# Side-chain replacements in a nanobody against a hydrogenase maturation protease

The target was a hydrogenase maturation protease from Planctomycetia: MRPTTETNQLGPSIEVQLSDVLEGHVCIVGIGNRHRCDDAAGPQVIDLRRSGTPGVWIDAGVAPENYLELIARAKPDTVLLVDAVDFGGSPGDCRITDINALETAAISTHAGSLRLLGEYLSIRNGVRPWVLAIQPQRIEMGEGLSEPVASTVGRIAVLLSDLLSNRG

The starting binder was a nanobody (VHH): QVQLQESGGGLVQAGGSLRLSCKASGIVLSLYFMTWYRQAPGKERELVALINRRGSSATVDSVKGRFTISRDNVQNTVYLEMNNLKPEDTAVYYCNALSKNTRREYWGQGTQVTVSS

The site comprised two mostly helical stretches of the target, A63 to R73 and S113 to G126, where hydrophobic L116, Y120 and I123 lay among charged residues. Numbering is sequential along each chain and follows no antibody scheme. All structures and binding effects were computed, and experiments would be needed to confirm them.

## T35I and L50G

Binder T35, in CDR1, grazed target Y120, while L50, in CDR2, rested against target L116. Owing to T35I and L50G, the predicted complex weakened. No reliable pose emerged. Glycine may have removed useful packing, but its effect was inseparable from that of isoleucine.

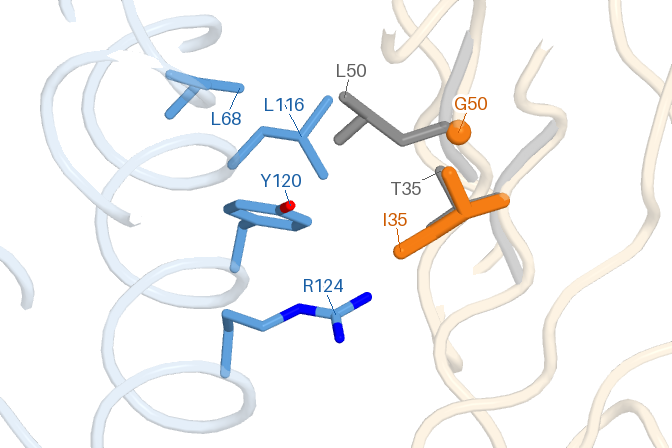
T35I and L50G overlaid on the earlier pose near target L116 and Y120, with old side chains gray, new ones orange and target residues blue. Only one of the repeated predictions is pictured each time, with dashes for its possible hydrogen bonds; the description keeps to bonds found in a majority of the models.

## F33Y and L50F

Binder F33, in CDR1, contacted target L116, E119, Y120 and I123, sharing L116 with binder L50. Modeling suggested that F33Y with L50F greatly loosened binding relative to the starting design. The variant could not be placed confidently; the added hydroxyl or ring may have fitted poorly.

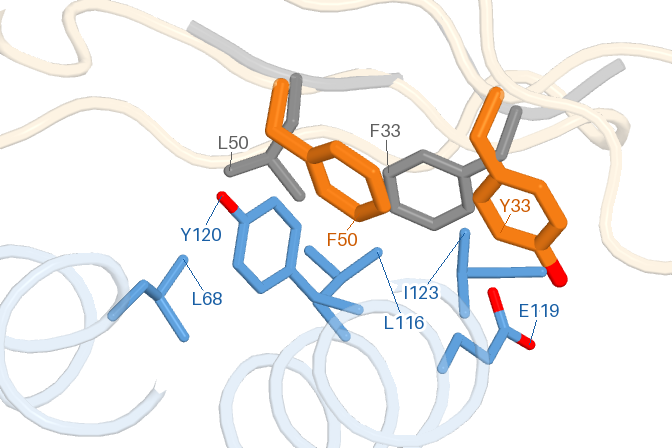
F33Y and L50F beside target L116, E119, Y120 and I123.

## N52K and S57A

In CDR2, binder N52 lay against target L116 and E119 and hydrogen-bonded to the latter, while S57 brushed target L116. When N52K and S57A were introduced, predicted binding declined sharply. The pose was uncertain. Although its charge complements E119, lysine may have been too long to reproduce the hydrogen bond.

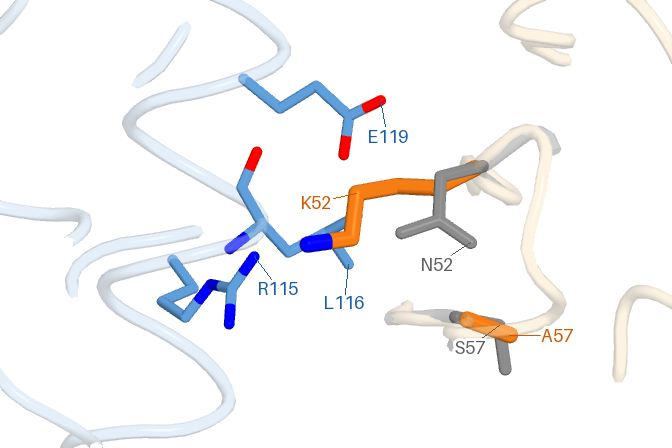
N52K and S57A overlaid on the earlier pose near target R115, L116 and E119.

## N52I and L98W

Binder N52 bonded to target E119, and L98, in CDR3, leaned on target I123 and R124. N52I with L98W made predicted binding far weaker. No dependable pose remained. Isoleucine lacks a hydrogen-bonding side chain and tryptophan needs more room, so either could have been responsible.

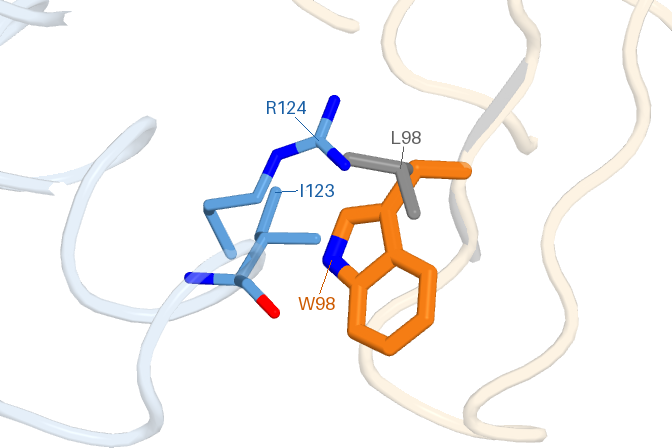
L98W overlaid on the earlier pose near target I123 and R124.

## F33Y and N96S

This variant paired F33Y, facing the hydrophobic patch around target Y120, with N96S, at a CDR3 position without persistent target contact. Owing to these replacements, the modeled complex weakened greatly. Its geometry was unresolved. A second loss involving F33Y cast suspicion on the hydroxyl, although neither variant isolated it.

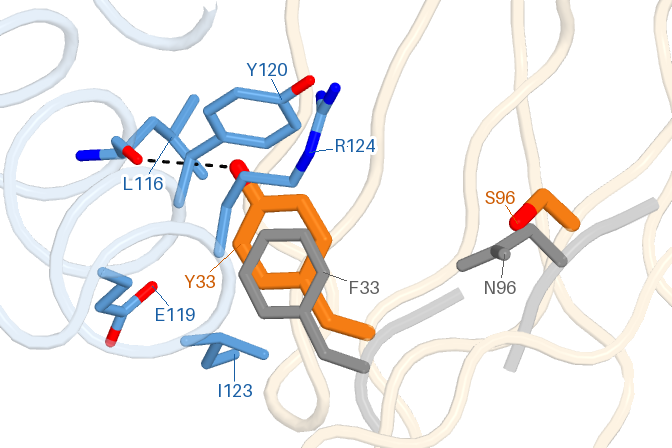
F33Y and N96S beside target L116, Y120, I123 and R124.

## A58M and S99Q

Binder A58, in CDR2, scarcely reached target L116, and S99, in CDR3, made no lasting contact. The modeled complex suggested that A58M with S99Q tightened binding, and this variant became the best design so far. M58 lay against target E65, S113, L116 and L117, whereas Q99 remained unengaged. The long, flexible methionine probably filled space that alanine had left open, though an indirect contribution from Q99 was possible.

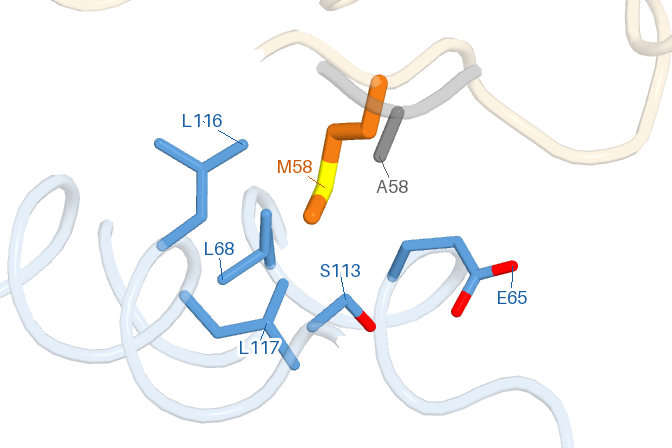
A58M among target E65, S113, L116 and L117.

## T59V and L98G

Binder T59, in CDR2, skimmed target E65, while L98 covered target I123 and R124. When T59V and L98G were introduced into the best design so far, predicted binding declined. V59 still skimmed E65, but G98 kept only a marginal contact with I123. Binder K100 also lost its packing against I123, and binder E105 its salt bridge to R124, suggesting that leucine had supported the surrounding loop.

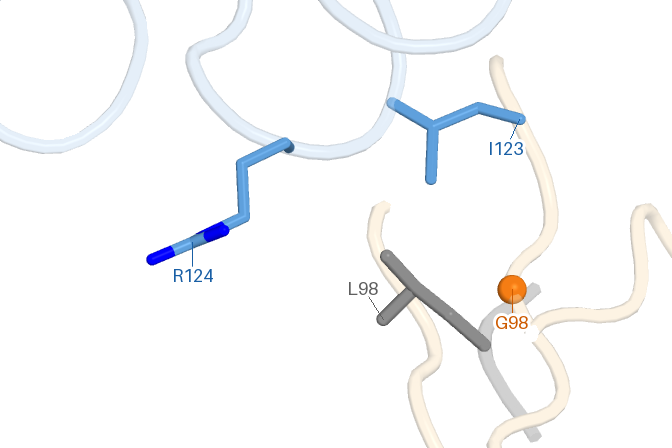
L98G beside target I123 and R124.

## F33L and N52D

Binder F33 and N52 both contacted target L116 and E119. F33L with N52D made computed binding much weaker. No trustworthy pose was found. Leucine offers less surface than phenylalanine, and aspartate may have been repelled by E119.

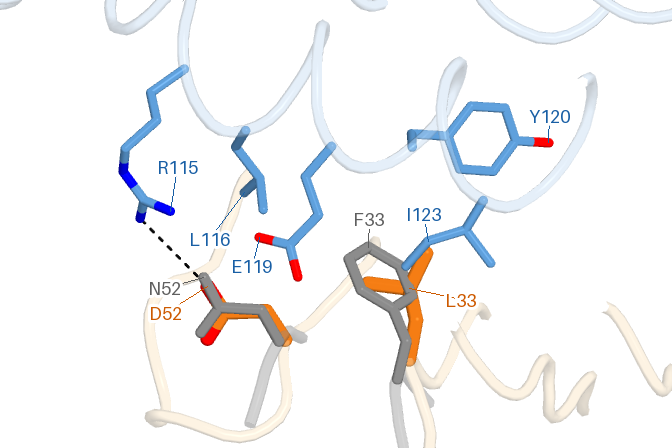
F33L and N52D beside target L116, E119, Y120 and I123.

## S57W and E105Q

Binder S57 lightly touched target L116, and E105, in CDR3, formed a salt bridge with target R124. Owing to S57W and E105Q, the predicted complex strengthened, and both replacements were kept. W57 and Q105 only grazed those same partners, so their own contacts did not explain the gain. Elsewhere, binder T35 settled against target Y120 and framework Y37 gained a hydrogen bond to target R124, perhaps reflecting a small shift in seating.

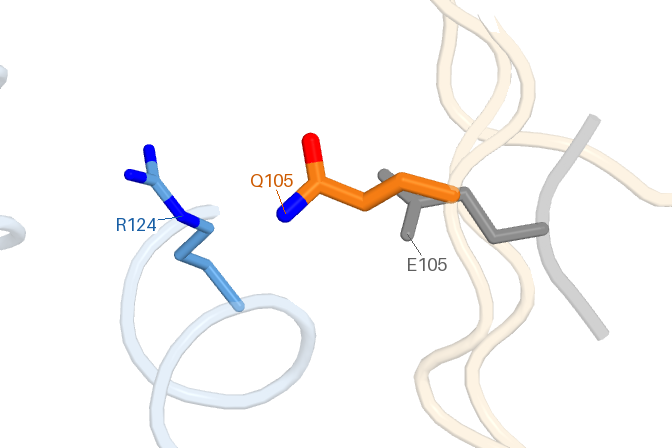
E105Q beside target R124.

## T35L and L50Y

Binder T35 and L50 now both rested on target Y120, with L50 also meeting target L116. Modeling suggested that T35L with L50Y greatly loosened binding relative to the best design so far. The placement was unreliable. Enlarging two side chains against the same target ring may have crowded it.

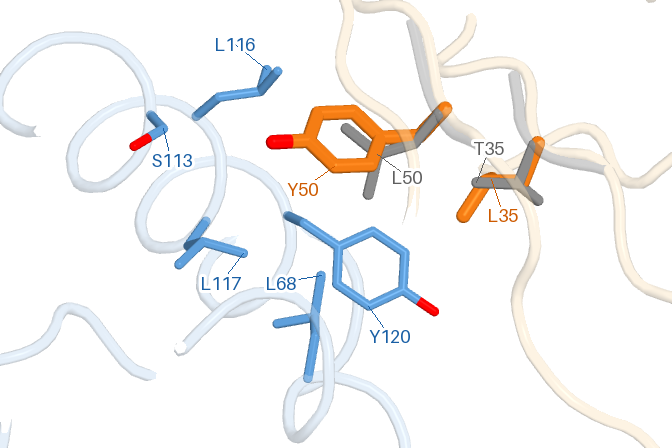
T35L and L50Y overlaid on the earlier pose near target L68, L116 and Y120.

## F33H and S56T

Binder F33 covered the target's hydrophobic patch, whereas S56, in CDR2, only brushed target L116. When F33H and S56T were introduced, predicted binding fell steeply. No clear pose emerged. The smaller, more polar histidine plausibly matched target L116 and I123 less well.

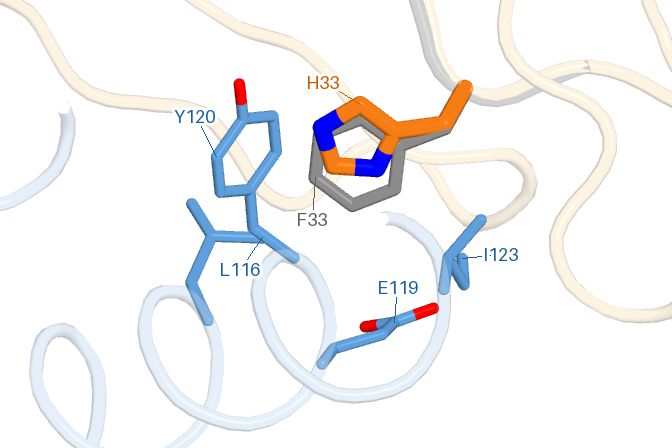
F33H overlaid on the earlier pose near target L116, E119, Y120 and I123.

## W57T and M58L

Binder W57 grazed target L116, while M58 spanned target E65, S113, L116 and L117. W57T with M58L made predicted binding weaker. T57 kept the glancing contact, but L58 no longer reached L117, and binder T35 lost its packing against target Y120. Branched leucine may have lacked methionine's reach, although removing tryptophan could also have mattered.

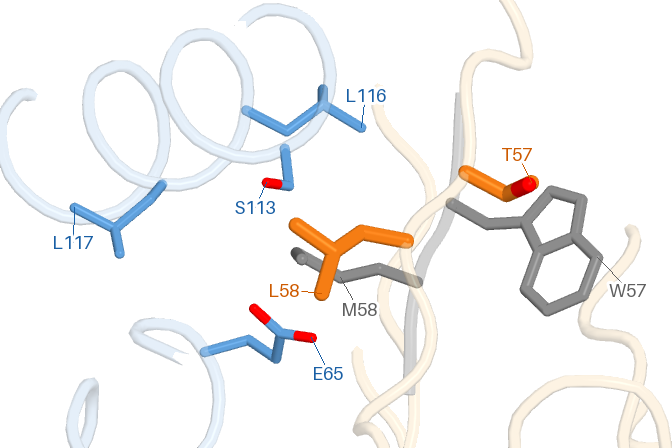
W57T and M58L beside target E65, S113, L116 and L117.

## N52F and R103S

Binder N52 hydrogen-bonded to target E119, and R103, in CDR3, lay against target I123. Owing to N52F and R103S, the computed complex weakened markedly. Its arrangement was uncertain. Phenylalanine would have exchanged a polar bond for bulk, while serine may have been too short to reach I123.

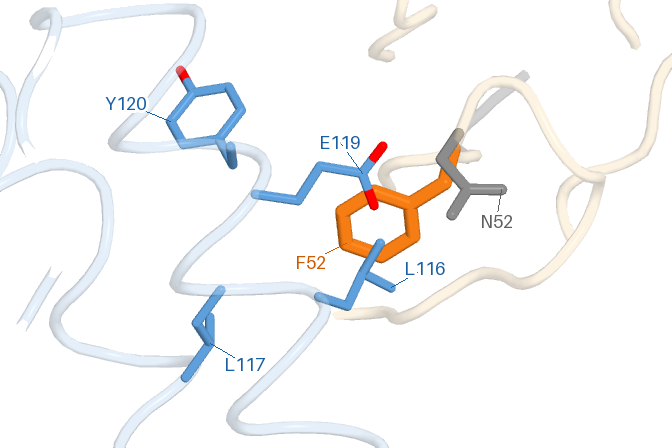
N52F overlaid on the earlier pose near target L116, E119 and Y120.

## L29S and L50Y

Binder L29, in CDR1, had no stable target contact, while L50 met target L116 and Y120. The modeled complex suggested that L29S with L50Y greatly tightened binding, and both were carried forward.

Y50 retained those contacts, reached target L68 and hydrogen-bonded to the backbone of target L117. S29 remained unengaged, but nearby binder Y32 gained packing against target E119 and I123 and a hydrogen bond to E119. In exchange, target Y120 lost its packing with binder T35 and its hydrogen bond to binder Y37, and a backbone hydrogen bond between binder R45 and target R73 disappeared.

Tyrosine probably suited this position by combining a broad ring with a satisfied hydroxyl. Since L50Y had fared poorly alongside T35L, its partner mattered: L35 may have obstructed the ring, S29 may have helped reposition CDR1, or both.

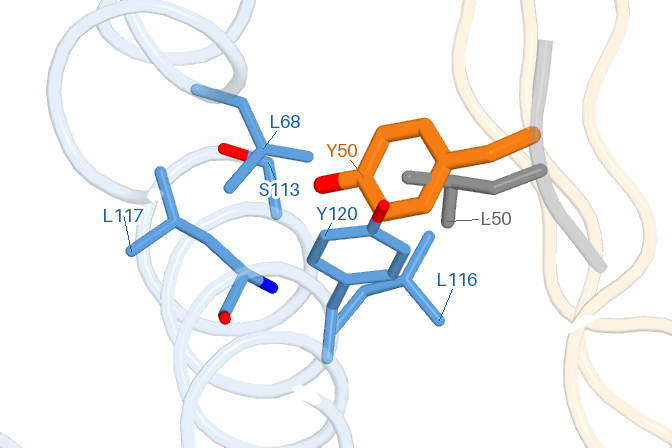
L50Y among target L68, L116, L117 and Y120.

## Y50R and T59A

Binder Y50 engaged target L68, L116, L117 and Y120, while T59 skimmed target E65. When Y50R and T59A were introduced into the best design so far, predicted binding declined sharply. No reliable pose remained, possibly because arginine brought a charge into largely hydrophobic surroundings.

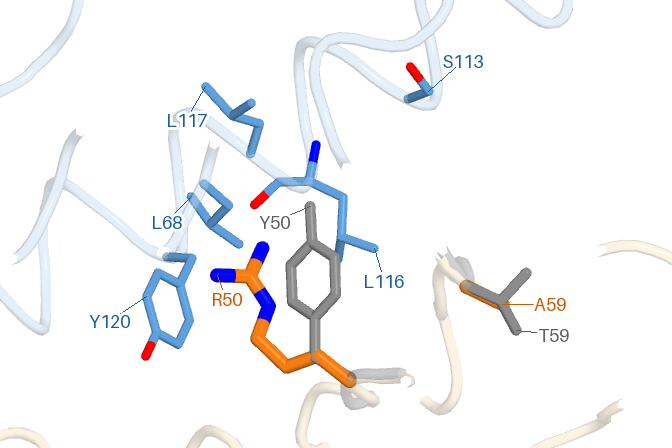
Y50R and T59A overlaid on the earlier pose near target L68, L116, L117 and Y120.

## Y32R and L98F

Binder Y32 engaged target E119 and I123, and L98 contacted target Y120, I123 and R124. Y32R with L98F made predicted binding far weaker. The new contacts could not be established. Arginine may have failed to reproduce tyrosine's packing, or the rigid phenylalanine may have fitted poorly in leucine's space.

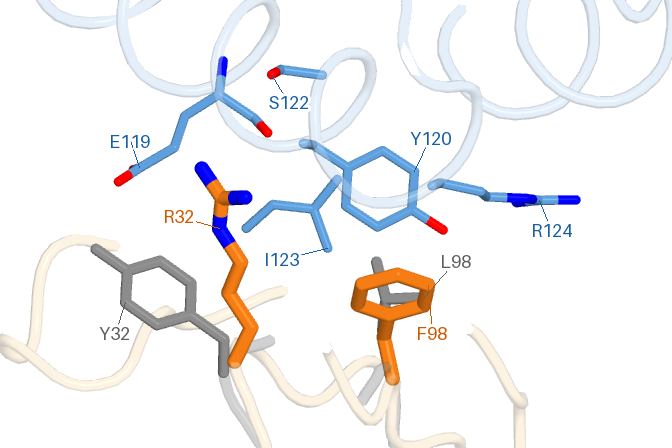
Y32R and L98F overlaid on the earlier pose near target E119, Y120, I123 and R124.

## The final design and the target's preferences

The best design overall combined L29S, L50Y, S57W, A58M, S99Q and E105Q: QVQLQESGGGLVQAGGSLRLSCKASGIVSSLYFMTWYRQAPGKERELVAYINRRGSWMTVDSVKGRFTISRDNVQNTVYLEMNNLKPEDTAVYYCNALQKNTRRQYWGQGTQVTVSS

It was predicted to bind far better than the starting design, and its interface was modeled with confidence.

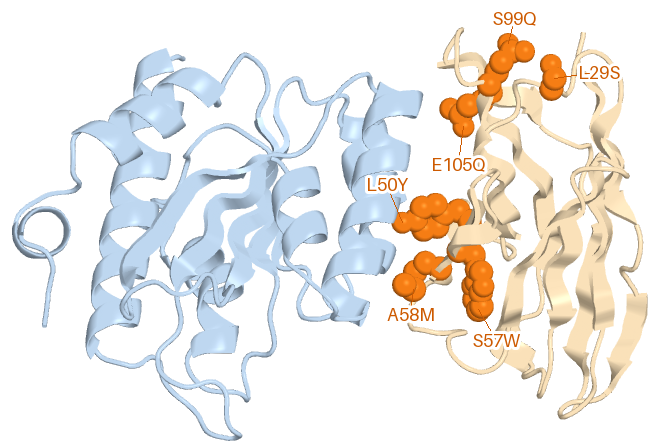
The final complex, with the target pale blue, the binder pale orange and side chains that differ from the start as orange spheres.

The predictions favored close hydrophobic coverage of target L68, L116, Y120 and I123, supported by well-placed hydrogen bonds. On the binder, this meant phenylalanine at 33, tyrosine at 50 (accompanied by S29 and T35), a long, flexible methionine at 58 and a medium-sized aliphatic leucine at 98. Binder Y32 and N52 supplied neutral hydrogen-bonding partners for target E119. In the framework, Y37 bonded to target E69 and R124, while E44 and K64 formed salt bridges with target R73 and E65, respectively; these framework positions were never varied.

The predictions disfavored variants that replaced binder F33 or N52, enlarged T35, put glycine or an aromatic ring at 98, or placed arginine at 32 or 50. Charge pairing alone was a poor guide, since one improved variant gave up a salt bridge. Because replacements always came in pairs, each single-position preference remained an inference.